The starting design was an antibody Fv against interleukin-1 receptor-associated kinase 4 (IRAK4). It sat with its heavy-chain loops across a partly acidic helical face, and its light-chain loops against the neighbouring stretches of the target.

Target: GSSGSSGMNKPLTPSTYIRNLNVGILRKLSDFIDPQEGWKKLAVAIKKPSGDDRYNQFHIRRFEALLQTGKSPTCELLFDWGTTNCTVGDLVDLLVQIELFAPATLLLPDAVPQTVKSLPPSGPSSG

Starting design: VH: QVQLQESGPGLVKPSQTLSLTCTVSAYSITTQGYWNWIRQHPGKGLEWIGYISPTGSTNYNPSLKSRVTISRDTSKNQFSLKLSSVTAADTAVYYCARLRLFGHKASWGQGTTLTVSS VL: DIQMTQSPSSLSASVGDRVTITCRASQNVGSLLAWYQQKPGKVPKPLIYSASYLQSGVPSRFSGSGSGTDFTLTISSLQPEDVATYFCHQGYSSPNTFGAGTKLELK

Predicted structure:
Amino acid sequence: GSSGSSGMNKPLTPSTYIRNLNVGILRKLSDFIDPQEGWKKLAVAIKKPSGDDRYNQFHIRRFEALLQTGKSPTCELLFDWGTTNCTVGDLVDLLVQIELFAPATLLLPDAVPQTVKSLPPSGPSSG
Amino acid sequence: QVQLQESGPGLVKPSQTLSLTCTVSAYSITTQGYWNWIRQHPGKGLEWIGYISPTGSTNYNPSLKSRVTISRDTSKNQFSLKLSSVTAADTAVYYCARLRLFGHKASWGQGTTLTVSS
Amino acid sequence: DIQMTQSPSSLSASVGDRVTITCRASQNVGSLLAWYQQKPGKVPKPLIYSASYLQSGVPSRFSGSGSGTDFTLTISSLQPEDVATYFCHQGYSSPNTFGAGTKLELK
């Protein structure tokens, strides 16, 4: 990894479960994803294995209501989605797909393609 | 476990368009991951052809871009490769694959041999 | 395009030997390097992702290391079923590129 020691005993990897992220990392993610409805873009992008949306309009309205209470929609979304055993790699895939590169780089700085950080529209290489 | 299966004609004449389909089961092609075509020429290495993303965006190898179209049918959970104006140089085993940005949970189909011959 | 140079192009080793295969990228690919195993007539099988992490079901005798431009695949104690061609793959930059392969033979 490009950064020094992570905020944990072990660095984050694509296999790290989202449910295991510490509060500090979750707070930083919220700072990147809550603004400009980033949380909504993320929620819409999350699919069940069947291809159905995991989060419908009723879920989205509930997340949106959290803003009025001072709570983070991103944190609540990740708490719920984390119950599916999704991983940091799964999250970074989605963040790149919705063009939220800063939180993707926060999680996996060495794994995010260099050309993605300079915002080419074609998306990152597979691999 | 996601499963991928290639299908196509096996034999195509020069100058025709090769058409291959990958049928995906257990996971929708609209979920995370990039839906790739990769080929391997006889006795040689692997060549990336391109992908289609979960949102439908495509990315092609520049060496093939003028002849390649990758498309999908989300209702059938399939994605397809068309390669136009084929020559004997396009004879290869063609694989479809679900690949992730970081390589985790990679899954490949079994491959289908395509021969270009008159 | 990022070129991936594998060495050696082929090697022979005995059961129980430690085997090391290298891959060098022409540009920094961070950790976005994967290793695949391909047996004759078979589809490439994913072994290693992100330079050093084993794919599910891969025996622990396989390991990967490196970052940036220089990467290594190691088999700690060669088994007969490890006879195959091994490919590296960079997923950092489009177009994705593969190494030419290292053919591993027994003896």
């Amino acid at each position: 990894g490009s950064s020094g020691s992570s905020g944990m005993n072990k660095p984050l990897t694509p296999s790290t479960y989202i449910r295991n992220l510490n509060v500090g990392i979750l707070r930083k993610l919220s700072d990147f994803i809550d603004p400009q409805e980033g949380w909504k873009k993320l929620a819409v992008a999350i699919k069940k294995p069947s291809g159905d949306d995991r989060y419908n309009q009723f879920h989205i309205r509930r997340f949106e209501a959290l803003l009025q209470t001072g709570k983070s929609p991103t944190c609540e979304l990740l708490f719920d989605w984390g119950t599916t055993n999704c991983t940091v790699g799964d999250l970074v895939d989605l963040l790149v797909q919705i063009e939220l590169f800063a939180p993707a780089t926060l999680l996996l700085p060495d794994a995010v393609p260099q050309t993605v950080k300079s915002l080419p529209p074609s998306g990152p290489s597979s691999g | 476990q996601v499963q991928l299966q290639e299908s196509g004609p096996g034999l195509v004449k020069p100058s025709q368009t090769l058409s291959l389909t990958c049928t995906v089961s257990a996971y929708s092609i609209t979920t995370q991951g990039y839906w790739n075509w990769i080929r391997q020429h006889p006795g040689k290495g692997l060549e990336w052809i391109g992908y289609i993303s979960p949102t439908g965006s495509t990315n092609y190898n520049p060496s093939l871009k003028s002849r390649v179209t990758i498309s999908r049918d989300t209702s059938k959970n399939q994605f397809s490769l068309k390669l136009s104006s084929v020559t004997a140089a396009d004879t290869a085993v063609y694989y479809c694959a679900r690949l992730r940005l970081f390589g985790h949970k990679a899954s490949w189909g079994q491959g289908t041999t395509l021969t270009v011959s008159s | 395009d990022i070129q991936m140079t594998q060495s050696p192009s082929s090697l022979s080793a005995s059961v129980g030997d430690r085997v090391t295969i290298t891959c060098r990228a022409s540009q920094n690919v961070g950790s976005l390097l994967a290793w695949y195993q391909q047996k004759p007539g078979k589809v490439p099988k994913p072994l290693i992702y992100s330079a050093s992490y084993l794919q599910s079901g891969v025996p622990s005798r396989f390991s990967g290391s490196g970052s940036g431009t220089d990467f290594t695949l190691t088999i700690s104690s060669l088994q007969p079923e490890d006879v195959a061609t091994y490919f590296c793959h960079q997923g950092y930059s489009s177009p994705n590129t593969f190494g030419a392969g290292t053919k591993l033979e027994l003896k």

All structures and outcomes here came from prediction, and none was measured. Numbering runs sequentially along each chain, not by an antibody scheme. At the centre, heavy-chain R100 formed salt bridges with the target's D90 and D93, and heavy-chain K105 paired with D90. Heavy-chain F102 lay against the target's P14, L108 and A111. Each step modified the template, meaning the best design so far.

The first step combined heavy-chain Q32Y and L99T with light-chain S93T. Q32 had rested on the target's L94, while L99 only grazed its S126 and G127, and S93 its T115. This variant was expected to bind more weakly than the template. It yielded no reliable pose, and the blame could not be divided among the changes.

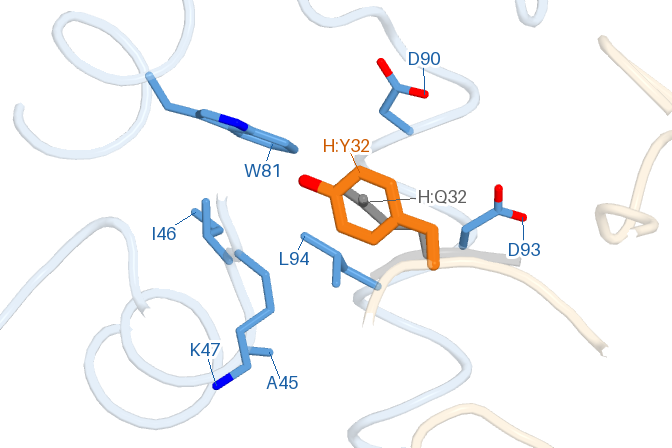
Heavy-chain Q32Y near the target's W81, D90, D93 and L94, with the old side chain gray, the new one orange and target residues blue. Dashes in these pictures mark polar contacts in a single prediction; the description keeps to bonds found in a majority of the models.

Next came heavy-chain L99W with light-chain L32Y and Y92L. L99 had been marginal, but L32 and Y92 both lay on the target's P113, and Y92 also met Q114. With these in place, the binder was predicted to underperform the template. Its placement was uncertain, so crowding by the new aromatic rings was only a guess.

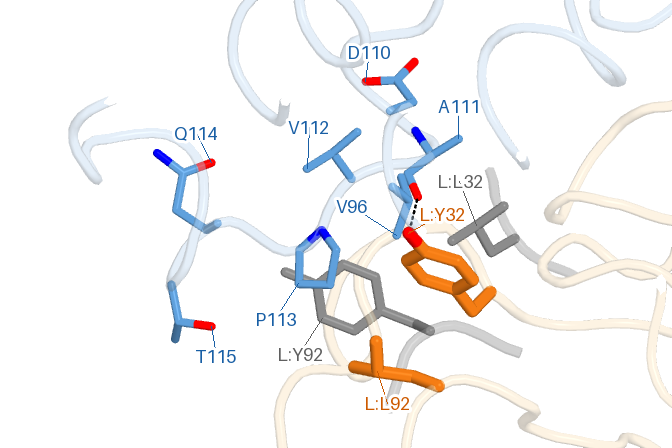
Light-chain L32Y and Y92L beside the target's D110, P113 and Q114.

Heavy-chain L101Y was then paired with light-chain Y92E. L101 had contacted the target's V96 and hydrogen-bonded through its backbone to D93, while Y92 covered P113 and Q114. The modelled hold loosened, and no dependable pose emerged. Tyrosine may have been too bulky, or glutamate unwelcome near an acidic surface.

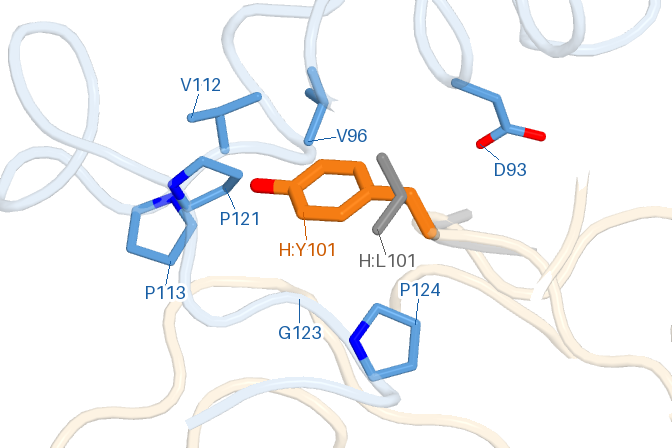
Heavy-chain L101Y near the target's D93, V96 and P113.

Heavy-chain T55Y replaced a threonine that leaned on the target's Q97. The variant was predicted to bind less tightly than the template. It could not be placed with confidence, and since this was a lone change, the position may have had little room for a large ring.

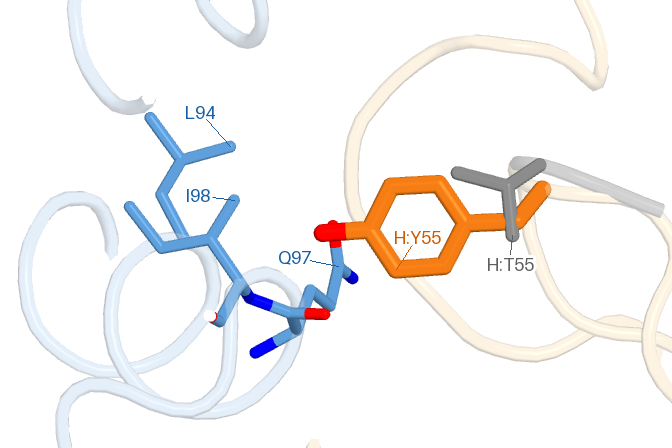
Heavy-chain T55Y with the target's L94, Q97 and I98.

Light-chain Y53H altered a residue lying against the target's T13. The computed verdict was inconsequential, and the starting design remained the template. Histidine kept that contact, and heavy-chain L101 picked up the target's A111. The T13 contact apparently did not require tyrosine.

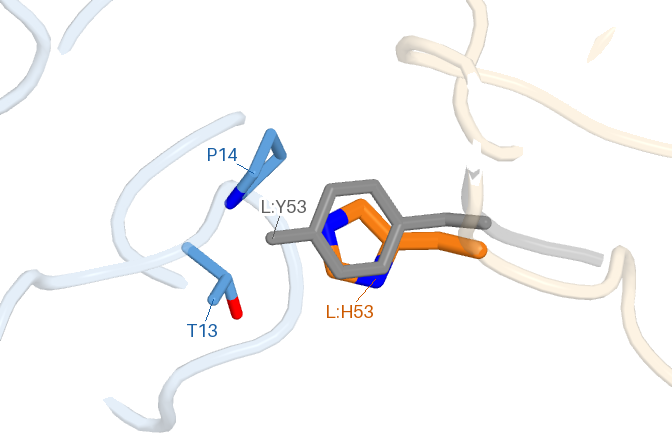
Light-chain Y53H beside the target's T13 and P14.

Heavy-chain L101I returned to the leucine that touched the target's V96 and D93. This variant was expected to bind more tightly, and it became the template. The pose shifted: isoleucine met both V96 and P113, the backbone bond to D93 disappeared, and light-chain Y92 gained a backbone hydrogen bond with the target's Q114. Branching closer to the backbone probably suited this nonpolar patch.

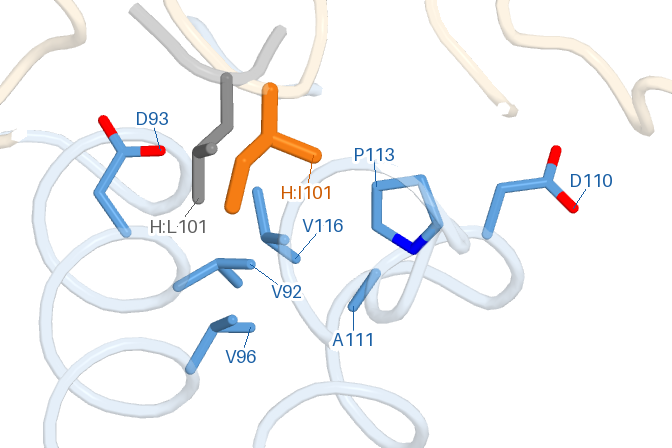
Heavy-chain L101I among the target's D93, V96, A111 and P113.

Heavy-chain Q32F, P54F and I101R went in together. By now Q32 lay against the target's D90, D93 and L94 and bonded to the D90 backbone. P54 brushed Q97, and I101 covered V96 and P113. The binder was predicted to fall far short of the template, with no credible pose. Putting a charge on the nonpolar patch was a plausible cause, though either phenylalanine could have contributed.

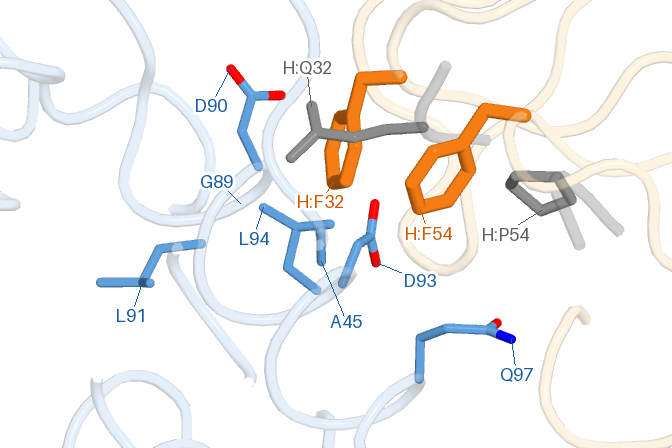
Heavy-chain Q32F and P54F near the target's D90, D93, L94 and Q97.

The next step combined light-chain G30S, Y53E and Y92R. G30 had scarcely reached the target's D110, Y53 sat on T13, and Y92 lay along P113 and Q114, with backbone bonds to Q114 and T115. The modelled hold tightened, and all three were carried forward. In a shifted pose, S30 contacted D110, E53 stayed on T13, and R92 merely skimmed P113. Serine offered a hydroxyl suited to aspartate, but no change was tested separately.

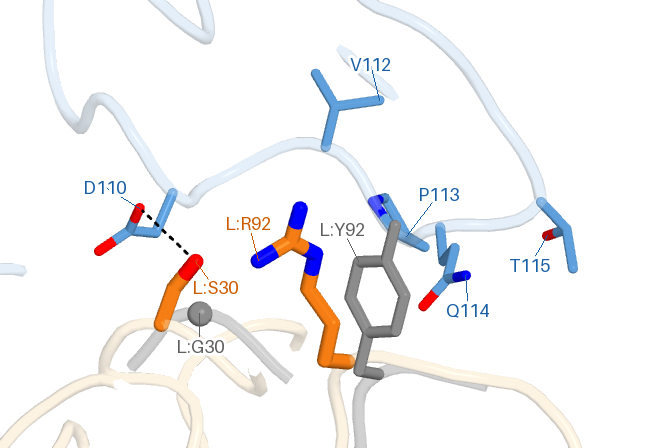
Light-chain Y92R and G30S near the target's D110, P113 and Q114.

Heavy-chain P54T and H104D followed. P54 had rested on the target's Q97, and H104 on P14 and G89. The variant was predicted to bind more tightly and became the template. Threonine hydrogen-bonded to Q97, which proline could not do, while D104 made only faint contact. The pose moved again, and heavy-chain T31 left the target's P49 for K47, bonding to the backbones of K48 and G51. The added polar contacts may have explained the gain, but the credit belonged to the pair.

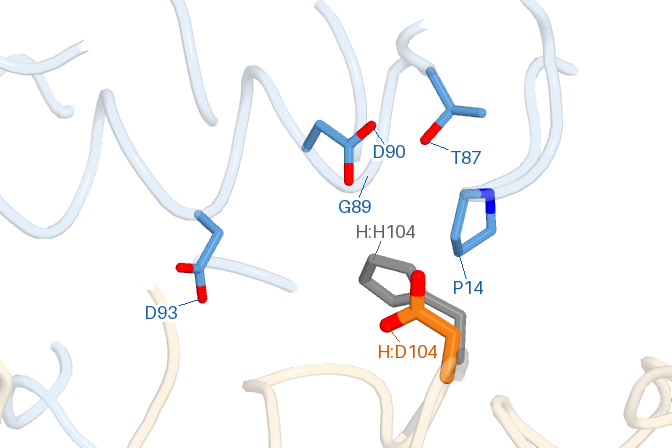
Heavy-chain H104D near the target's P14, G89 and D90.

Light-chain R92Y restored the original tyrosine where arginine now lay against the target's P113. The computed verdict was strongly detrimental, and no trustworthy pose remained. Tyrosine had been tolerated in earlier templates, so its effect seemed to depend on the surrounding changes. The arginine's modest contact did not explain so large a drop.

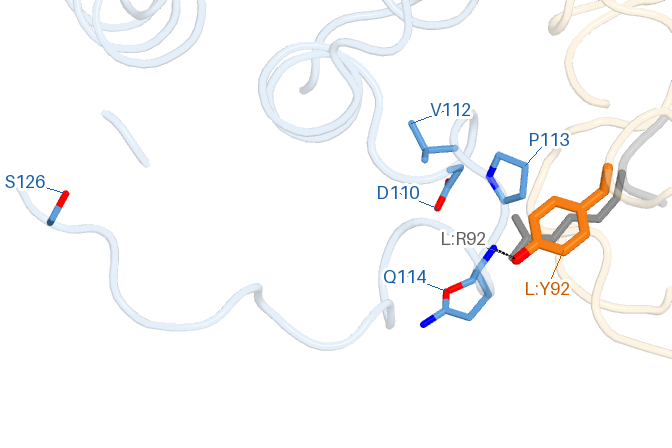
Light-chain R92Y beside the target's D110, P113 and Q114.

Heavy-chain Y27R removed a ring that lay on the target's P49. The variant was expected to bind more weakly than the template. Arginine hardly reached P49, and heavy-chain T31 and Q32 lost their hydrogen bonds to the target's backbone, despite new contacts nearby. Aromatic faces pack well on proline, and this one probably steadied the loop.

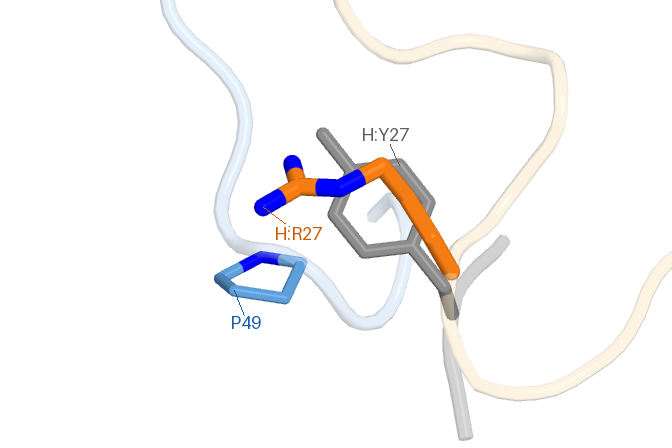
Heavy-chain Y27R beside the target's P49.

Heavy-chain Y34L and T54P were combined with light-chain E53Y. Y34 had grazed the target's D93 and Q97, T54 bonded to Q97, and E53 touched T13. With these in place, the binder was predicted to do far worse, and its pose was unresolved. Losing the Q97 bond may have mattered, but the changes were not separated.

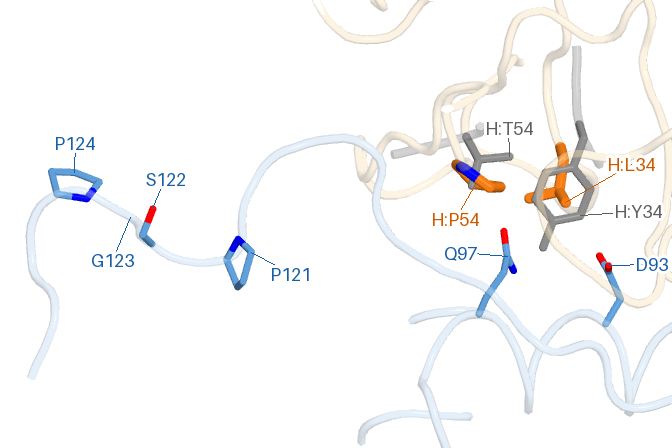
Heavy-chain Y34L and T54P near the target's D93 and Q97.

Heavy-chain Q32M replaced the glutamine that bonded to the target's D90 backbone and lay on D93 and L94. The modelled hold tightened, making this the new template. Methionine gave up that bond but reached W81 while contacting D90, D93 and L94. Heavy-chain G33 gained backbone bonds to the target's D93 and Q97, and heavy-chain Y34 settled on Q97. A flexible, nonpolar side chain likely fitted between W81 and L94 better than an amide did.

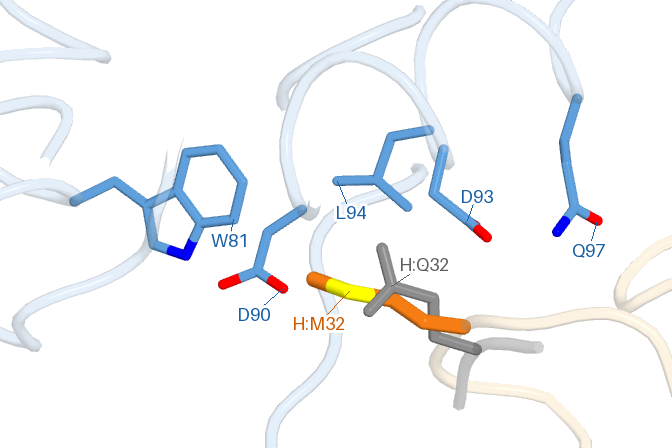
Heavy-chain Q32M among the target's W81, D90, D93 and L94.

Heavy-chain Y27W enlarged the ring on the target's P49. The variant was predicted to bind about as tightly as the template, so tyrosine stayed. Tryptophan made the same contact, suggesting that an aromatic face was enough and extra size added little.

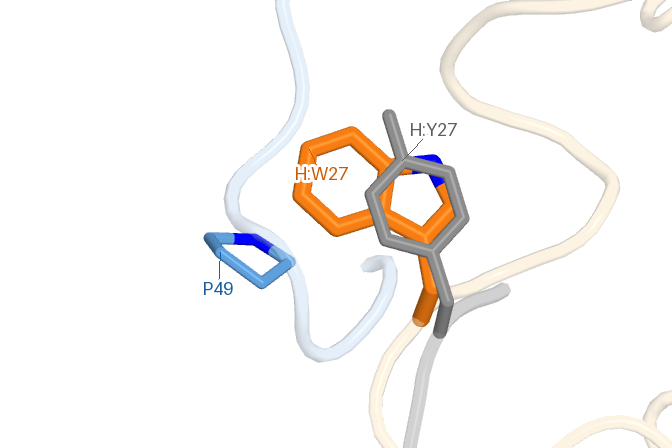
Heavy-chain Y27W against the target's P49.

Light-chain E53L was paired with R92Y. E53 had touched the target's T13, while R92 now only brushed Q114. The computed verdict was detrimental, and the template stood. Leucine contacted T13 and P14, and tyrosine packed and hydrogen-bonded with Q114, but the pose shifted and heavy-chain G33 lost its bond to the target's Q97. The gains at the edge may have cost some fit at the centre.

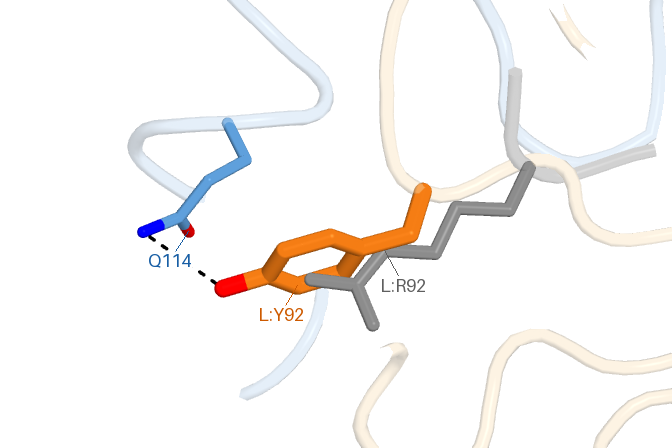
Light-chain R92Y beside the target's Q114.

The best design carried heavy-chain Q32M, P54T, L101I and H104D with light-chain G30S, Y53E and Y92R. It had a confidently modelled interface and was predicted to bind far better than the start.

Final design: VH: QVQLQESGPGLVKPSQTLSLTCTVSAYSITTMGYWNWIRQHPGKGLEWIGYISTTGSTNYNPSLKSRVTISRDTSKNQFSLKLSSVTAADTAVYYCARLRIFGDKASWGQGTTLTVSS VL: DIQMTQSPSSLSASVGDRVTITCRASQNVSSLLAWYQQKPGKVPKPLIYSASELQSGVPSRFSGSGSGTDFTLTISSLQPEDVATYFCHQGRSSPNTFGAGTKLELK

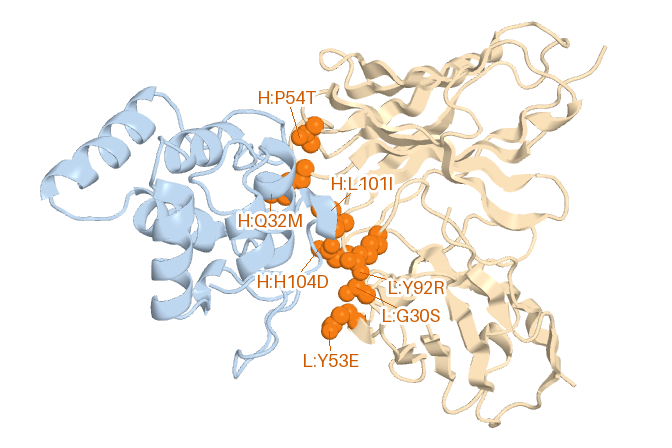
The final complex, with the target pale blue, the binder pale orange and the side chains that differ from the start as orange spheres.

Overall, the predictions favored a charged centre with well-fitted nonpolar groups around it. Heavy-chain R100 and K105 answered the target's D90 and D93, and heavy-chain F102 covered P14, L108 and A111, though none of the three was varied. The clearest preferences were methionine at heavy-chain 32, reaching the target's W81 and L94, and isoleucine at heavy-chain 101, against V96. Heavy-chain 27 wanted an aromatic ring on the target's P49.

With less certainty, the predictions favored small hydroxyl side chains at heavy-chain 54 for the target's Q97 and at light-chain 30 for D110. Light-chain 92 did best as arginine in the later templates, despite making little contact. The changes to avoid were tyrosine at heavy-chain 55, arginine at heavy-chain 27, and a return to tyrosine at light-chain 92. Aromatics at heavy-chain 32, and tyrosine or arginine at heavy-chain 101, were also suspect, although they were tried only alongside other changes.